Scientist: The target is a DUF1836 domain-containing protein from Lachnoclostridium.

Target sequence: MAICFPGTVIERKDLTSREFFGVFRVTKGLMLAQVREITGLDTTTIQNWINRGWVKNPVDKRYSENQLASILLIQMLRDVMKLDHIAKLFDYLKKKEFGDSEEVLLISEAELYHYVCDMLDSIDYDIILTPKELERAILMTLSTYVEPYEGAKRRVVNVLKIILVYYASAIVKHRADSIFTDIMNE

Starting minibinder: DEDDEDEEVERELERVVERARKKGHDVDSIGSAFDKLSPAQKASFALFLKLFGRGDDVDVVLAFIKELSQ

Predicted complex (target, then binder):
């Protein structure tokens, strides 16, 4: 089990990500300072992601749970995925049918983040690295997911595979970097 | 230590309750609401106190503990 919620600098202390997000039931959103405290990100980085369209603008200076989840997912992956590939991943989860000016996500960013955290809490690296076992575990986790149209669940499964394997590699890379730093800076 | 963290949470809650009382809120039930929380709920509330326990967010704090204690 990770010490911090994925993408954050906040210790989990045995909470689920859903319990962590429970604050959004009593507030419409977080101020920028609170987002920075949760993520460790500076204002320039957050503003750049908004300017590039990867994170929606806050409303009345408040970041919604979906806006926070977007930031956390990007922070989880950016050390091992190019940012434009992360953007393609999010685009893959959008409804891309016929001339709609409005894009509708197949799954909210918060719900996606919570499924990722559920998976990370319940499975070992052995399962993540075994394609059949990973897919089986994802399908069990998604038993409560109601697809908005036929085929949407398959797209969510594919995205979860990508996120989970990349994030596992990010953790291993950070461990390797830490070992290198500890040894070489003696 | 978990015991030391619980004491810090209780002290911070007392500060928030005192601010709420000075602003005229009814806080008599807040202690009992906190005591009803599960360990996970107390940990979630402790994080919430850290993020919202300063400034003018006292009504958000009171709303959150009431929602958790239901």
């Amino acid at each position: 089990m990770a010490i911090c919620f994925p993408g954050t600098v906040i210790e989990r202390k045995d909470l689920t990500s859903r319990e962590f997000f429970g604050v959004f039931r009593v507030t419409k959103g977080l101020m920028l300072a609170q987002v920075r405290e949760i993520t460790g990100l500076d204002t320039t980085t957050i503003q750049n992601w908004i300017n590039r369209g990867w994170v929606k603008n806050p409303v009345d200076k408040r970041y919604s749970e979906n806006q926070l989840a977007s930031i956390l997912l990007i922070q989880m992956l950016r050390d091992v995925m190019k940012l434009d590939h992360i953007a393609k991943l999010f685009d893959y989860l959008k409804k891309k049918e016929f001339g709609d000016s409005e894009e509708v996500l197949l799954i909210s960013e918060a719900e996606l983040y919570h499924y990722v955290c559920d998976m990370l809490d319940s499975i070992d690296y052995d399962i993540i690295l075994t394609p059949k076992e990973l897919e089986r575990a994802i399908l069990m986790t998604l038993s409560t997911y109601v697809e908005p149209y036929e085929g949407a669940k398959r797209r969510v499964v594919n995205v979860l595979k990508i996120i989970l394997v990349y994030y596992a590699s990010a953790i291993v890379k950070h461990r390797a970097d830490s070992i290198f730093t500890d040894i070489m800076n003696e | 230590d978990e015991d030391d963290e619980d004491e810090e949470v209780e002290r911070e809650l007392e500060r928030v309750v005192e601010r709420a009382r000075k602003k005229g809120h009814d806080v008599d039930s807040i202690g009992s609401a906190f005591d009803k929380l599960s360990p996970a709920q107390k940990a979630s509330f402790a994080l919430f106190l850290k993020l919202f326990g300063r400034g003018d967010d006292v009504d958000v704090v009171l709303a959150f503990i009431k929602e958790l204690s239901q």

All structures and binding changes here are computed predictions, not measurements.

What comes of changing the binder's K to R at position 50 and A to I at position 63?

Colleague: K50 grazes the target's E37, and A63 rests on its V26. Predicted affinity is about the same, so the start remains the working design. R50 forms a salt bridge with E37 and I63 still meets V26, but the binder's E67 stops packing against target R25, possibly offsetting a gain.

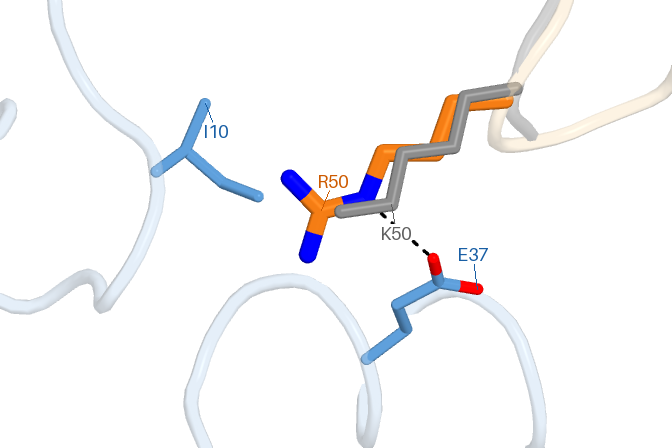
K to R at position 50 near target I10 and E37, with the old side chain gray, the new one orange and target residues blue. In every panel, a dashed line is a polar contact in that particular model; a bond that most other predictions lack is treated as absent in the text.

Scientist: And A to S at position 43 with L to H at position 51?

Colleague: A43 touches target L15, while L51 lies against target I38 and makes a backbone hydrogen bond to Q34. This variant is less likely to bind, by the model. It has no reliable pose, but both replacements add polarity where nonpolar contact may be needed.

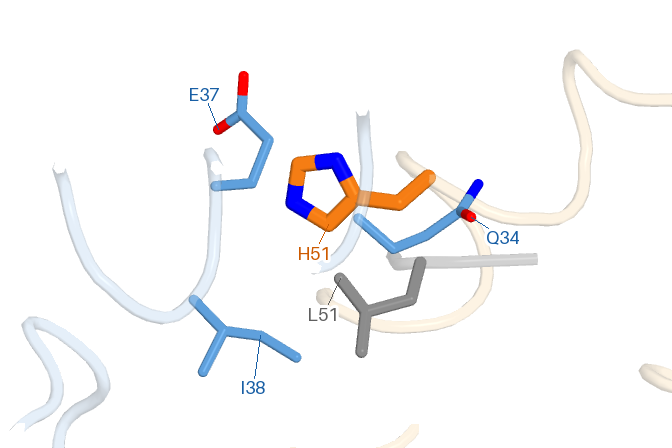
L to H at position 51, with target Q34, E37 and I38.

Scientist: What about L to R at position 51 and F to I at position 52?

Colleague: Beside L51's contacts with target Q34 and I38, F52 covers V23, L30 and Q34. Predicted affinity is lower. The pose is uncertain, though adding charge and removing a ring could each disrupt this largely hydrophobic patch.

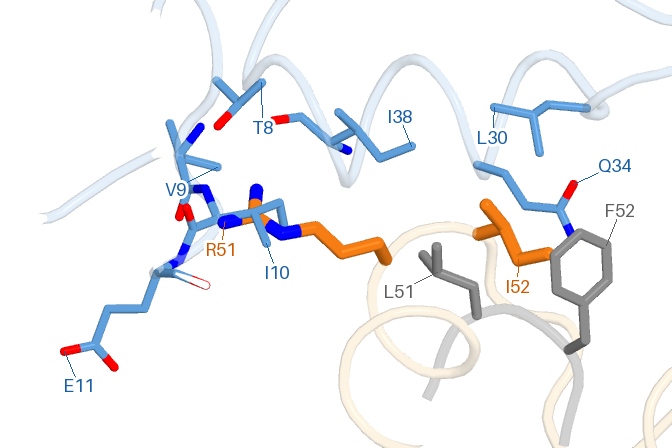
L to R at position 51 and F to I at position 52, overlaid on the earlier pose, with target I10, L30, Q34 and I38.

Scientist: L to K at position 51, with A to Y at position 63?

Colleague: The leucine meets target Q34 and I38, the alanine V26. The model finds binding less likely and cannot place the binder confidently. Three polar substitutes for L51 have now accompanied losses, suggesting a hydrophobic preference, although none came alone.

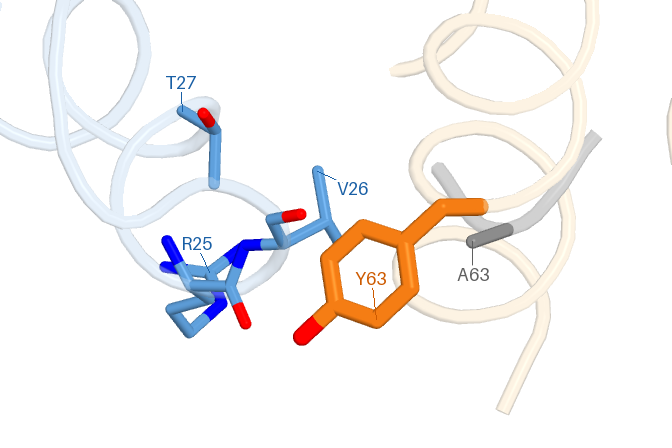
A to Y at position 63, overlaid on the earlier pose, with target R25, V26 and T27.

Scientist: How about A to K at position 40 and K to R at position 50?

Colleague: A40 only brushes target L15 and E19, as K50 does E37. Predicted affinity is higher, and this becomes the working design. K40 hydrogen-bonds to the target's D14 backbone and forms a salt bridge with E19, while R50 pairs with E37. Since R50 brought no gain alongside I63, lysine's reach and charge may matter more, but neither replacement is isolated.

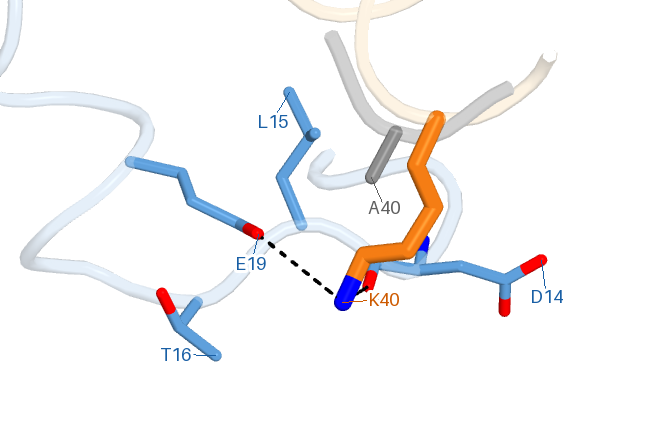
A to K at position 40, with target D14, L15, T16 and E19.

Scientist: S to D at position 38, S to M at position 44 and V to L at position 60?

Colleague: S38 has no stable contact, S44 touches target L15, and V60 skims V26 and T27. Predicted affinity hardly moves, so the working design stays. M44 reaches target E19 as well as L15, but D38 and L60 add no firm contact.

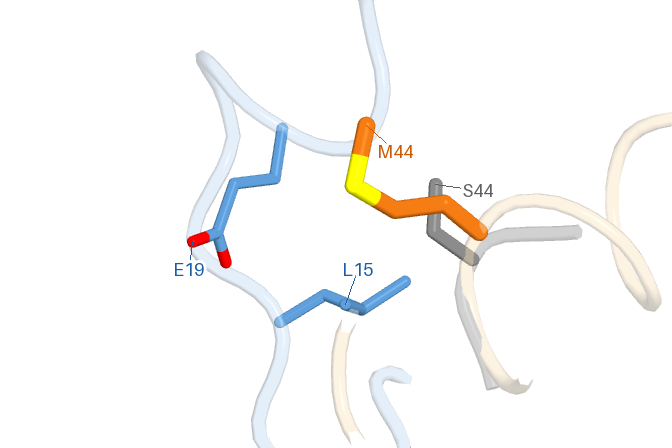
S to M at position 44, with target L15 and E19.

Scientist: What of F to T at position 52 and A to L at position 63?

Colleague: F52 sits against target V23, L30 and Q34, and A63 against V26. Binding is far less likely, by the model. No dependable pose emerges. A larger residue at 63 was tolerated earlier, so losing the ring is the likelier cause.

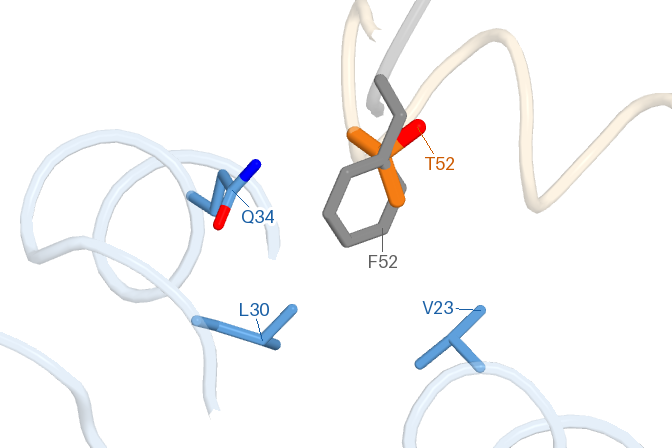
F to T at position 52, with target V23, L30 and Q34.

Scientist: S to M at position 44, L to I at position 47 and E to D at position 67?

Colleague: S44 touches target L15, L47 meets I10 and F20, and E67 pairs with R25. Predicted affinity rises, and all three enter the working design. M44 adds target E19, I47 keeps leucine's partners, and D67 retains the salt bridge while touching V26. The combined fit may be snugger, though M44 previously appeared without a gain.

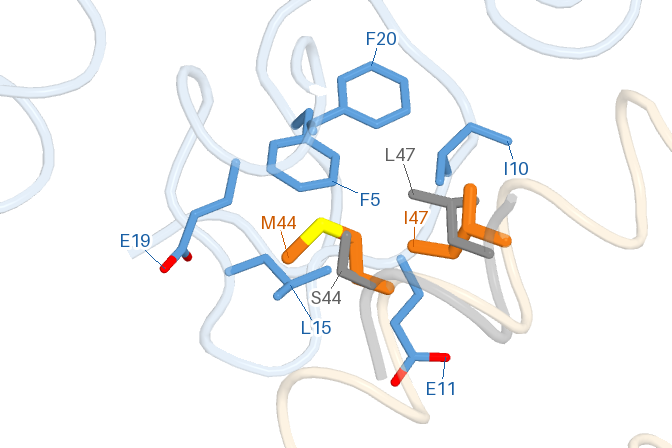
L to I at position 47 and S to M at position 44, with target I10, L15, E19 and F20.

Scientist: And A to F at position 43 with D to V at position 57?

Colleague: A43 now just grazes target L15. D57, in a loop, hydrogen-bonds to target Q34 and forms a salt bridge with R62. Binding is about as likely, by the model, so neither is kept. F43 spreads across target E11, R12, K13 and L15, but V57 loses the loop's contacts, so the effects may cancel.

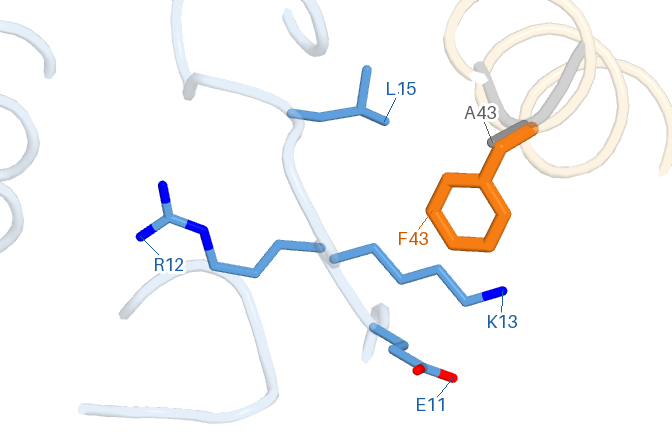
A to F at position 43, with target E11, R12, K13 and L15.

Scientist: F to A at position 52 and V to I at position 60?

Colleague: F52 covers target V23, L30 and Q34, and V60 now rests on T27. Predicted affinity is much lower. A52 scarcely reaches Q34, I60 only skims V26 and T27, and the binder's R50 loses its salt bridge. Again, a smaller side chain seems unable to stand in for the ring.

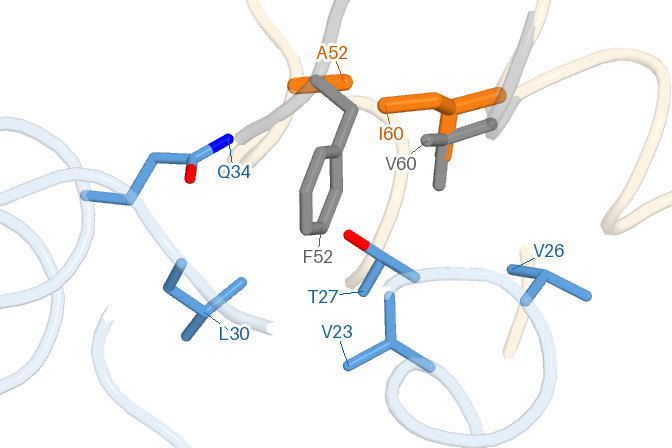
F to A at position 52 and V to I at position 60, with target V23, V26, T27, L30 and Q34.

Scientist: What about E to D at position 5, F to L at position 48 and F to M at position 64?

Colleague: E5 pairs with target K13, F48 touches V23, and F64 meets G22, V23 and V26. Predicted affinity is essentially unchanged, and the working design stands. D5 keeps the salt bridge, L48 keeps V23, and M64 keeps V23 and V26. Hydrophobic bulk without a ring apparently suffices at 48 and 64.

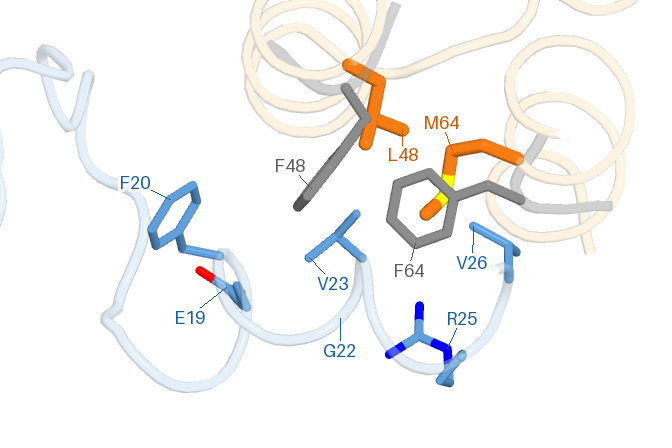
F to L at position 48 and F to M at position 64, with target G22, V23 and V26.

Scientist: P to S at position 39 and V to L at position 60?

Colleague: P39 has no lasting contact, and V60 touches target T27. This variant is more likely to bind, by the model, and becomes the working design. L60 spans target V26 and T27, while S39 stays uninvolved. Leucine's reach may help, but it barely engaged there earlier, so serine or the intervening replacements may alter how it sits.

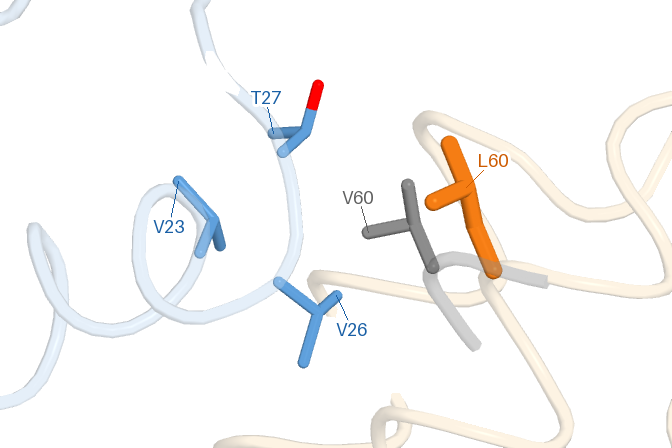
V to L at position 60, with target V23, V26 and T27.

Scientist: A to Q at position 43, F to M at position 48 and F to N at position 64?

Colleague: A43 touches target L15, F48 meets V23 and V26, and F64 covers G22 and V26. Predicted affinity falls. Q43 gains hydrogen bonds to target D14 and M48 keeps both valines, but N64 hardly reaches V26. Since methionine was tolerated at 64, a short polar residue there is the likely problem.

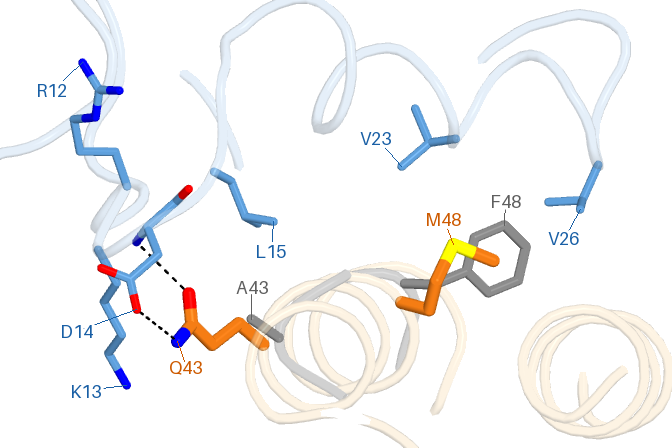
A to Q at position 43 and F to M at position 48, with target K13, D14, L15, V23 and V26.

Scientist: How about I to V at position 47, R to M at position 50 and L to M at position 60?

Colleague: I47 meets target I10 and F20, R50 lies on I10 and pairs with E37, and L60 spans V26 and T27. The model makes binding much less likely. V47 and M60 keep their partners, whereas M50 only grazes its own. Losing the salt bridge plausibly contributes, along with looser packing nearby.

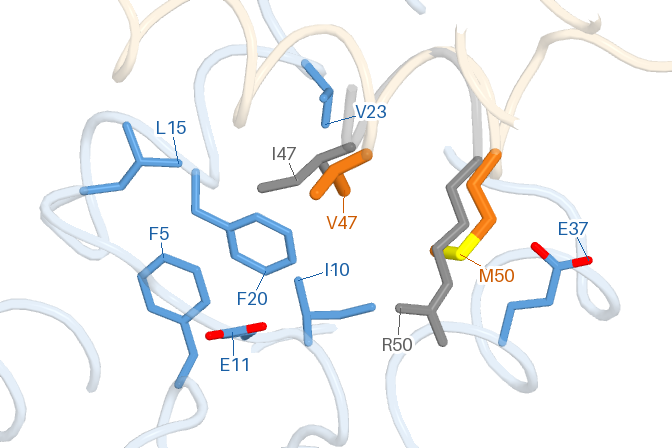
I to V at position 47 and R to M at position 50, with target I10, F20 and E37.

Scientist: And L to D at position 60 with D to A at position 67?

Colleague: L60 rests on target V26 and T27, and D67 pairs with R25. Predicted affinity drops sharply. Neither new residue holds a contact. Aspartate probably suits the valine surface poorly, and alanine cannot form a salt bridge.

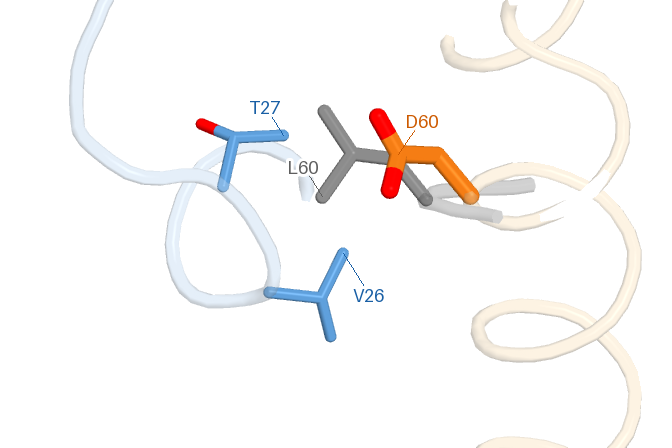
L to D at position 60, with target V26 and T27.

Scientist: Which design comes out best?

Colleague: The working design, which carries S39, K40, M44, I47, R50, L60 and D67. Its predicted affinity is far higher than the start's, and its interface is confidently modelled.

Its sequence: DEDDEDEEVERELERVVERARKKGHDVDSIGSAFDKLSSKQKAMFAIFLRLFGRGDDVDLVLAFIKDLSQ

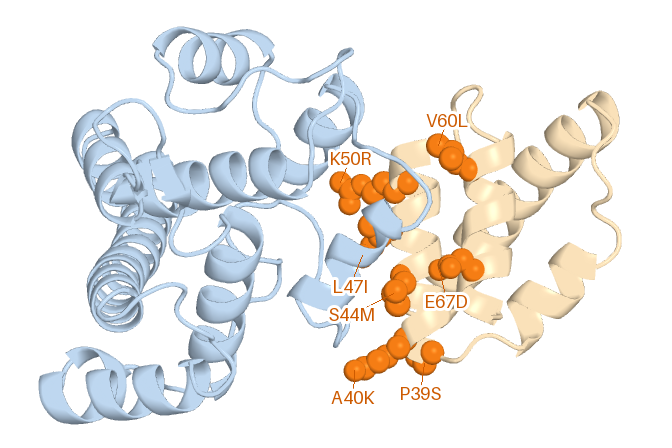
The final complex, with the target pale blue, the binder pale orange and side chains that differ from the start as orange spheres.

Scientist: So what does this target want from a binder?

Colleague: The predictions favor a hydrophobic face on the binder's third and fourth helices. That means leucine at 51 against target I38, phenylalanine at 52 against L30 and Q34, and nonpolar side chains at 47 for I10 and F20 and at 48, 60 and 64 around V23 and V26. Around that face they favor complementary charges: positive at 40 and 50 for target E19 and E37, and negative at 5 and 67 for target K13 and R25. They disfavor shrinking 52, putting polar residues at 51, 60 or 64, and removing the charge at 50 or 67. Because the replacements came in groups, each preference remains an inference.